The surface this binder covers belongs to a peptidoglycan endopeptidase from Pseudoxanthomonas winnipegensis. It spans strands, loops and flanking helices, and mixes aromatic and aliphatic side chains with threonines and charged residues.

Target sequence: MRASALDPFIGRAYDPDSFDCVDLVREASLALFGRHIELPGGHPRGLKRLPMVSSVARQLAVPTDTPRDGDLVLMFDRGLAVPTHVGLYFWLAHRPWVLHVGAGVPFSTTHAAADLPKFGAKIEGIYTWAS

Starting minibinder, 94 residues: KKKKKKKKKKLVEKAYKLAFKIYAKARKNGDSPKTMTAIKAAIVFILRIMYEPDPDYIKKAKKKLKKAMKGASPDVKKKLKEVLDILKEMEALQ

Here is the predicted structure of the unmutated complex.
């Protein structure tokens, strides 16, 4: 995938009530891959979103050892014991990058996967979306 | 030389981190939508340099920074100048 395709998704402001990590994942998945991600219980906001975010991988995807562009990245955020953060996987410049937004990343961007701990995120796993 | 590539990488990472901090400051200051759009565009071009070094991306980032500086609040303008200087240093290494 060309890096310029990600431009519309850079610099979007995080808001737990109106634009969270799942909003970015859904919008980018639709725009870049034509993938409609439907959340079974809707999209709760604020603190109520956390159980939904943590369950996205289990409900909508399967683990992969061979990540591809647009795969779901499930992450632990700021040392929490339950993974409540998500982003999208991209292979750029011969290494993995994650497109995400959250409390620790208040404007959406890509980070090299190896740099995520600097921003308080730790990868739990990478998942291929179930069709 | 390999030393030039390593120095350019450090400079682009510095520019990137600083530019996002400036974007956050400009938003907090209530800087105009035109200024905010210009800062964001500069960030996009700086990020592209991290994927693939291309002299056109440096020129495009500089152009957007200069545009943002025209309308920015004084403290944001001063910080944008710092990013512009980093990009000029990167350009000189090419």
């Amino acid at each position: 995938m060309r890096a310029s395709a990600l431009d519309p998704f850079i610099g979007r402001a995080y808001d737990p009530d109106s634009f969270d990590c799942v909003d970015l994942v859904r919008e980018a998945s639709l725009a870049l891959f034509g993938r409609h991600i439907e959340l079974p219980g809707g999209h709760p906001r604020g603190l109520k979103r956390l159980p939904m975010v943590s369950s996205v991988a289990r409900q909508l995807a399967v683990p992969t050892d061979t990540p591809r562009d647009g795969d779901l990245v499930l992450m632990f955020d700021r040392g929490l014991a339950v993974p409540t953060h998500v982003g999208l996987y991209f292979w750029l410049a011969h290494r993995p990058w994650v497109l995400h937004v959250g409390a620790g990343v208040p404007f959406s961007t890509t980070h090299a996967a190896a740099d995520l701990p600097k921003f308080g995120a730790k990868i739990e796993g990478i998942y291929t979306w179930a069709s | 030389k390999k030393k030039k590539k390593k120095k350019k990488k450090k400079l682009v990472e510095k520019a990137y981190k600083l530019a996002f901090k400036i974007y956050a400051k400009a938003r907090k200051n209530g800087d105009s939508p035109k200024t905010m759009t210009a800062i964001k565009a500069a960030i996009v071009f700086i990020l592209r340099i991290m994927y693939e070094p291309d002299p056109d991306y440096i020129k495009k980032a500089k152009k957007k920074l200069k545009k943002a500086m025209k309308g920015a609040s004084p403290d944001v303008k001063k910080k944008l100048k710092e990013v512009l200087d980093i990009l000029k240093e990167m350009e000189a290494l090419q």

Two binder helices meet this surface. The first lies against the target's Phe107 and Thr109, while the second reaches its Asp7, Ile10, Leu92 and Trp97. All structures here are predicted, and the binding outcomes are computed from them rather than measured.

## Round 1: position 44

Val44Ile enlarges a second-helix residue that rests on the target's Asp7 and Ile10. The variant is predicted to bind far more tightly than the starting design and becomes the current lead. Ile44 keeps only the Asp7 contact, while the backbones of binder Met50 and Tyr51 gain hydrogen bonds to target Arg95. These may contribute, since the local packing does not explain the gain.

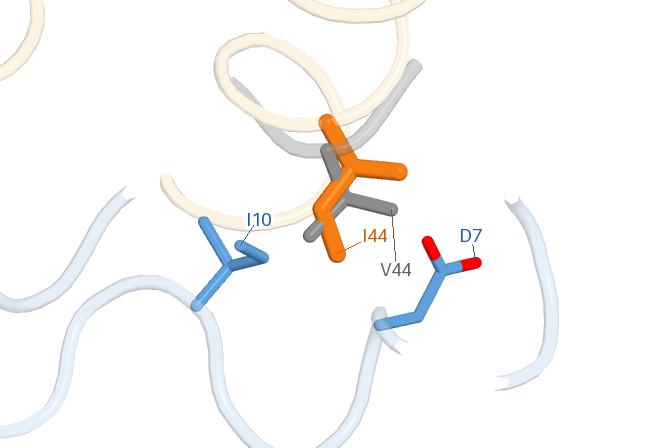
Val44Ile beside Asp7 and Ile10, with the old side chain gray, the new one orange and target residues blue. Here and below, any dashes link polar atoms that lie close in one sampled model; the text counts only contacts that most of the models share.

## Round 2: position 47

Leu47Asn puts an amide where the second helix leans on target Ile10. If the binder takes on this swap, its engagement will likely be greatly impaired. Asn47 hydrogen-bonds to target Thr110, but the pose shifts and binder Tyr16 and Phe20 lose some packing. In this setting, the new bond apparently cannot repay the lost nonpolar contact.

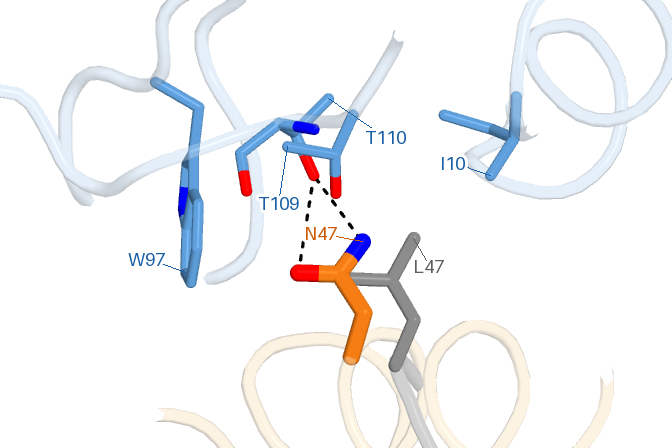
Leu47Asn with target Ile10, Trp97, Thr109 and Thr110.

## Round 3: positions 23, 43, 44 and 50

Tyr23His + Ile43Leu + Ile44Leu + Met50Ala replaces residues that respectively touch target Phe107, graze Ile10, meet Asp7 and bond to Arg95 through the backbone. The set is a large predicted setback. Ala50 keeps the backbone bond and Leu44 adds Ile10, but His23 and Leu43 find no steady partner. Losing ring packing against Phe107 is one plausible cost.

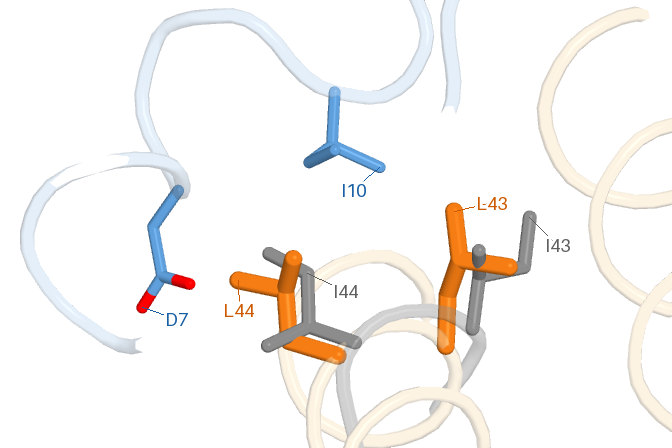
Ile44Leu and Ile43Leu with target Asp7 and Ile10.

## Round 4: positions 23, 27, 44 and 51

Tyr23Trp + Arg27Lys + Ile44Leu + Tyr51Ser alters contacts with target Phe107 and Asp7, and removes a ring lying against Ala3, Leu92, Trp97 and Thr110. Modelled binding is far weaker than the current lead's. The pose shifts, and although the first three new residues all touch the target, Ser51 only brushes Ala3 and Leu92. Serine is probably too small to cover this hydrophobic patch.

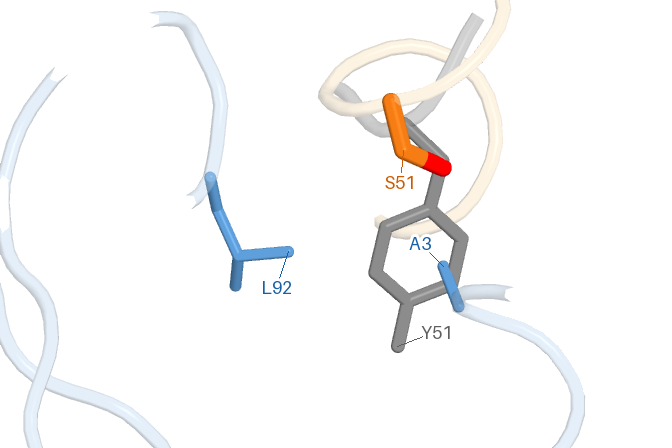
Tyr51Ser near target Ala3 and Leu92, with the old binder laid onto the new pose.

## Round 5: positions 9, 23, 48 and 51

Lys9Gln + Tyr23Phe + Arg48Asn + Tyr51Phe removes a positive charge near target Lys118, a salt bridge to Asp7, and the hydroxyls of tyrosines beside Phe107 and Thr110. With these swaps, engagement is expected to be severely impaired. No reliable pose emerges, so the lost salt bridge is only a suspect.

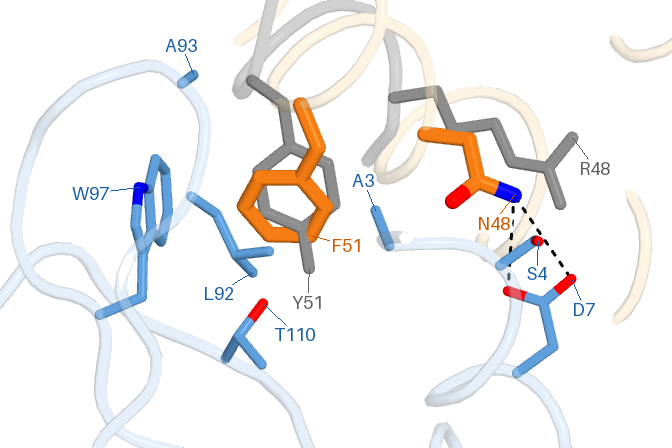
Tyr51Phe and Arg48Asn with target Asp7, Leu92, Trp97 and Thr110.

## Round 6: positions 23, 24, 43 and 48

Tyr23Phe + Ala24Lys + Ile43Val + Arg48Glu changes two residues on target Phe107, one skimming Ile10, and the partner of Asp7. The combination is a major computed setback, and the binder cannot be placed with confidence. Glu48 would plausibly repel Asp7, and Lys24 may crowd Phe107.

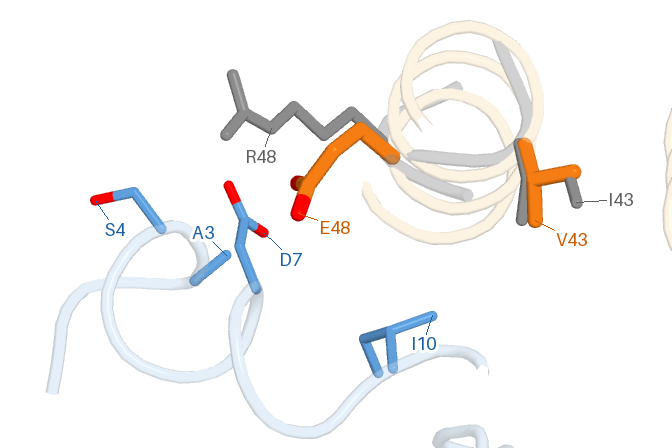
Arg48Glu and Ile43Val laid onto the earlier pose, near target Asp7 and Ile10.

## Round 7: position 21

Lys21Tyr changes a first-helix residue with no steady target contact. The variant is predicted to bind about as tightly as the current lead and is not kept. Tyr21 also stays clear of the target, which probably explains the indifference.

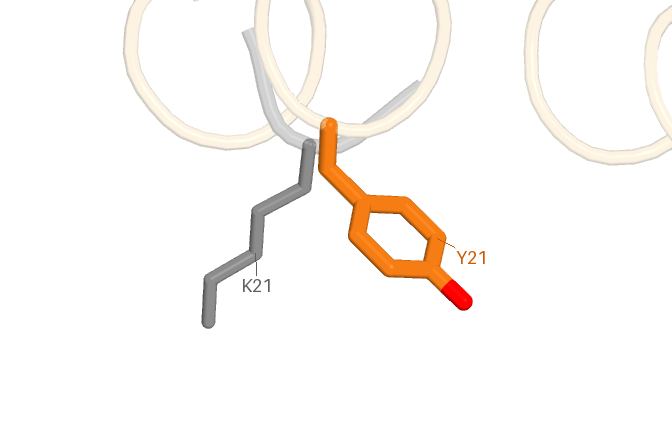
Lys21Tyr, with no target residue close enough to draw.

## Round 8: positions 13, 27, 47 and 48

Glu13Ile + Arg27Val + Leu47Ile + Arg48Ile replaces residues that respectively pair with target Lys118, graze Ala13 and Phe107, rest on Ile10 and pair with Asp7. If the binder takes on this set, predicted engagement falls sharply. The pose is uncertain, but isoleucine can sustain neither salt bridge, which may account for the loss.

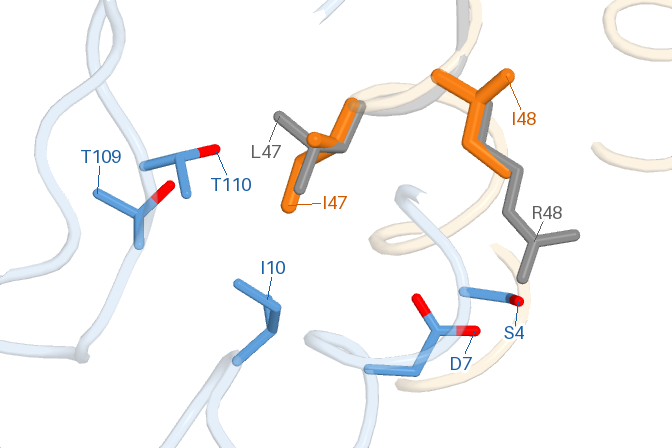
Leu47Ile and Arg48Ile laid onto the earlier pose, near target Asp7, Ile10 and Thr110.

## Round 9: positions 13, 23, 40 and 48

Glu13Leu + Tyr23Trp + Lys40Pro + Arg48Glu affects the same two salt bridges, the packing against target Phe107, and a hydrogen bond from binder Lys40 to the backbone of target Ile10. Together they are a large setback for modelled binding, leaving no dependable pose. Charge reversal near Asp7 may hurt, and proline may distort the second helix.

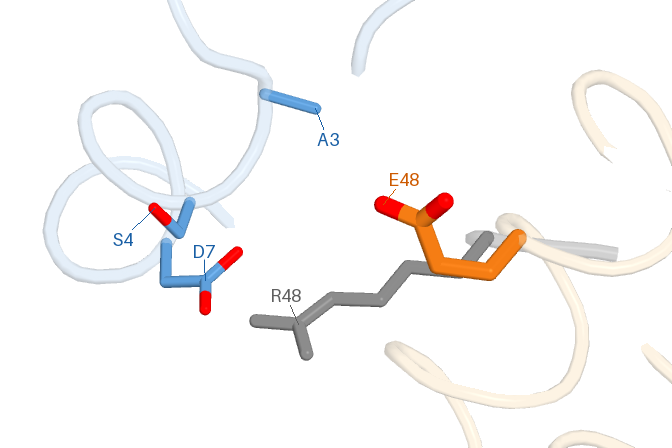
Arg48Glu laid onto the earlier pose, near target Ala3, Ser4 and Asp7.

## Round 10: position 51

Tyr51Leu replaces the ring that covers target Ala3, Leu92 and Trp97 and hydrogen-bonds to Thr110. This variant is computed to bind far less tightly than the current lead. Leu51 still covers the hydrophobic patch, but the Thr110 bond disappears, as do the binder's backbone bonds to target Arg95. This arrangement seems to depend on those polar anchors.

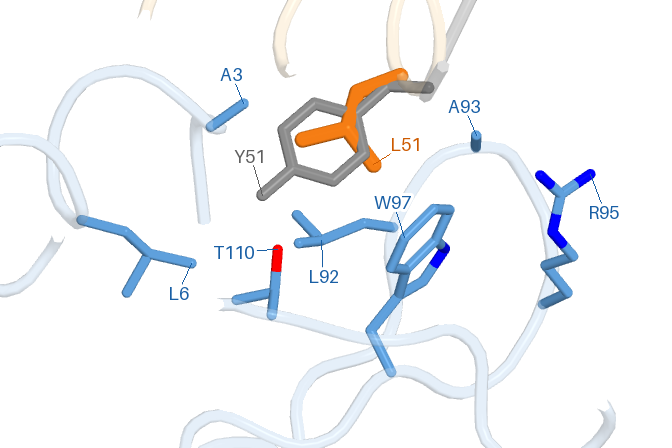
Tyr51Leu with target Ala3, Leu92, Arg95, Trp97 and Thr110.

## Round 11: positions 20, 24, 43 and 47

Phe20Leu + Ala24Lys + Ile43Leu + Leu47Phe reshapes the first helix where it meets target Gly11 and Phe107, and the second beside Ile10. Engagement is expected to suffer badly. Without a trustworthy pose the cause stays open, though the bulkier Lys24 and Phe47 may not fit.

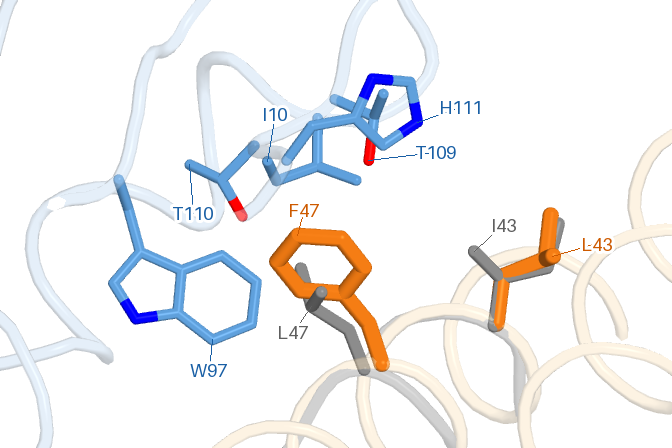
Leu47Phe and Ile43Leu laid onto the earlier pose, near target Ile10, Trp97 and Thr110.

## Round 12: positions 7, 48, 50 and 51

Lys7Arg + Arg48Lys + Met50Gln + Tyr51Leu changes a residue off the interface, the partner of target Asp7, and both residues bonded to Arg95. Introduced into this binder, the set is a predicted improvement, and all four swaps enter the current lead.

Lys48 preserves the salt bridge, Leu51 holds the hydrophobic patch, and Gln50 lies against target Trp97. The pose shifts: binder Glu13 trades target Lys118 for Arg95, and binder Tyr16 bonds to the backbone of target Thr110. These replacement anchors may explain why Tyr51Leu, costly alone, is now tolerated.

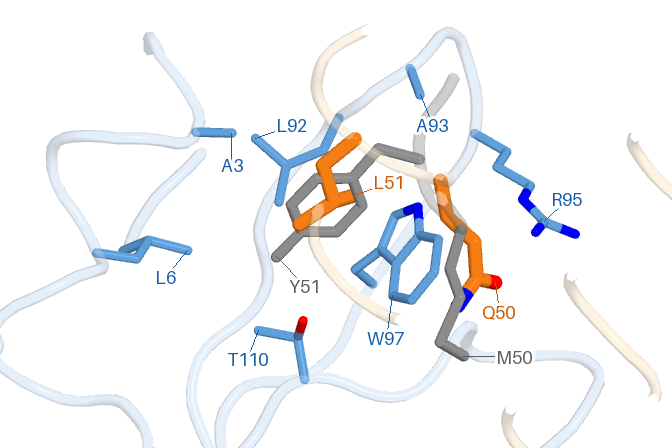
Tyr51Leu and Met50Gln with target Leu92, Arg95, Trp97 and Thr110.

## Round 13: positions 17, 21, 24 and 47

Next is Lys17Phe + Lys21Tyr + Ala24Val + Leu47Asn. Lys17 lies against target Lys118 and Phe119, Lys21 grazes Lys118, Ala24 now lacks a steady contact, and Leu47 touches target Ile10 and Trp97. The variant is predicted to bind more tightly and becomes the current lead.

Phe17 keeps the packing without placing a positive charge beside Lys118. Asn47 hydrogen-bonds to target Thr110, including its backbone, while Tyr21 and Val24 make no lasting contact. Binder Tyr16 leaves Thr110 for target His111 and Phe119. Relieved repulsion and new bonds may both help, although no swap is isolated. The pose has changed since round 2, perhaps making room for asparagine to be useful.

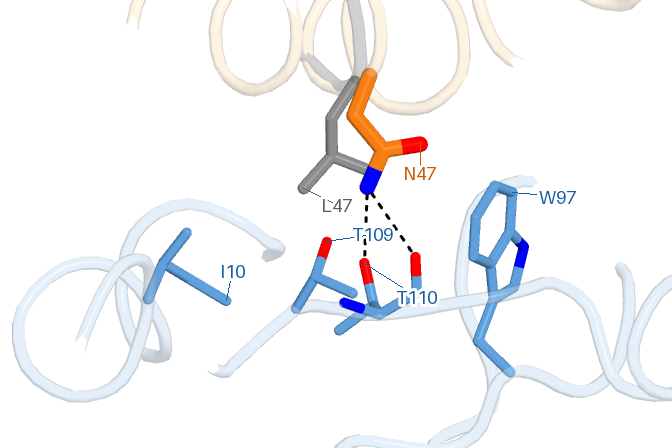
Leu47Asn among target Ile10, Trp97, Thr109 and Thr110.

## Round 14: position 27

Arg27Leu replaces a first-helix residue resting on target Pro106. If the binder takes on this swap, its engagement will likely be preserved, and the current lead stays. Leu27 touches the same proline, suggesting that this contact needs carbon atoms more than charge.

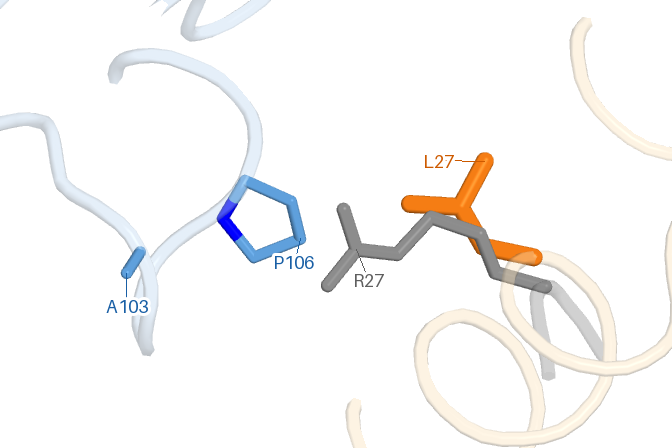
Arg27Leu with target Ala103 and Pro106.

## Round 15: positions 16, 20, 23 and 52

Tyr16Asp + Phe20Tyr + Tyr23Phe + Glu52Arg changes three rings spread over target Val105, Pro106, Phe107, His111 and Phe119, plus a loop residue skimming Ala3 and Ser4. The set is a large predicted setback. Tyr20 and Phe23 remain packed, and Arg52 gains a salt bridge to target Asp7. Asp16, however, loses the tyrosine's hydrogen bonds to target Thr109 and His111 and most of its packing, which seems the likeliest cause.

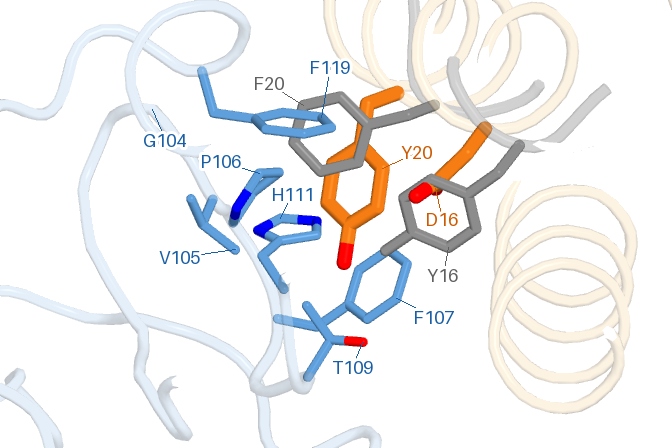
Phe20Tyr and Tyr16Asp with target Pro106, Phe107, Thr109, His111 and Phe119.

## Round 16: positions 23, 27, 48 and 51

Tyr23Arg + Arg27Glu + Lys48Glu + Leu51Gln alters packing against target Pro106 and Phe107, the Asp7 salt bridge, and the cover over Ala3, Leu92 and Trp97. Computed binding is far weaker than the current lead's, with no credible pose. Repulsion from Asp7 and polar groups facing hydrophobic surfaces could both contribute.

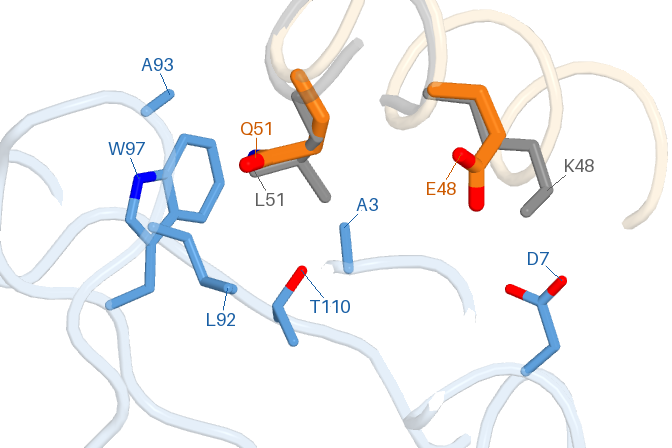
Leu51Gln and Lys48Glu laid onto the earlier pose, near target Asp7, Leu92 and Trp97.

## What this target wants

The best design comes from round 13 and is predicted to bind far better than the start. It carries Lys7Arg + Lys17Phe + Lys21Tyr + Ala24Val + Val44Ile + Leu47Asn + Arg48Lys + Met50Gln + Tyr51Leu.

Final sequence: KKKKKKRKKKLVEKAYFLAFYIYVKARKNGDSPKTMTAIKAAIIFINKIQLEPDPDYIKKAKKKLKKAMKGASPDVKKKLKEVLDILKEMEALQ

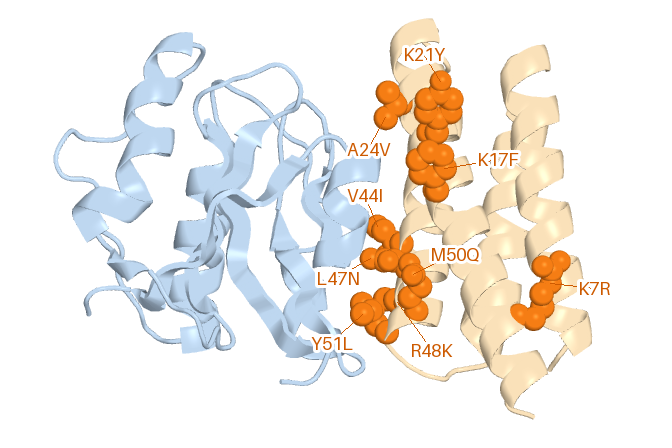
The final complex, with the target pale blue, the binder pale orange and side chains changed from the start as orange spheres.

On the binder's first helix, the predictions favor aromatic side chains at 16, 17, 20 and 23, covering target Pro106, Phe107, His111 and Phe119, with Tyr16 also supplying hydrogen bonds. Binder Glu13 pairs with target Arg95. On the second helix, they favor isoleucine at 44, a positive charge at 48 facing target Asp7, and a sizeable hydrophobic residue at 51 against target Leu92 and Trp97.

They disfavor neutral or acidic residues at 48, polar replacements at 51, and loss of the ring at 16, though that evidence comes from combined swaps. Asn47 and Leu51 are favored only in company: each lowers predicted binding when tried alone, so a side chain must be judged together with its neighbors and the pose they produce.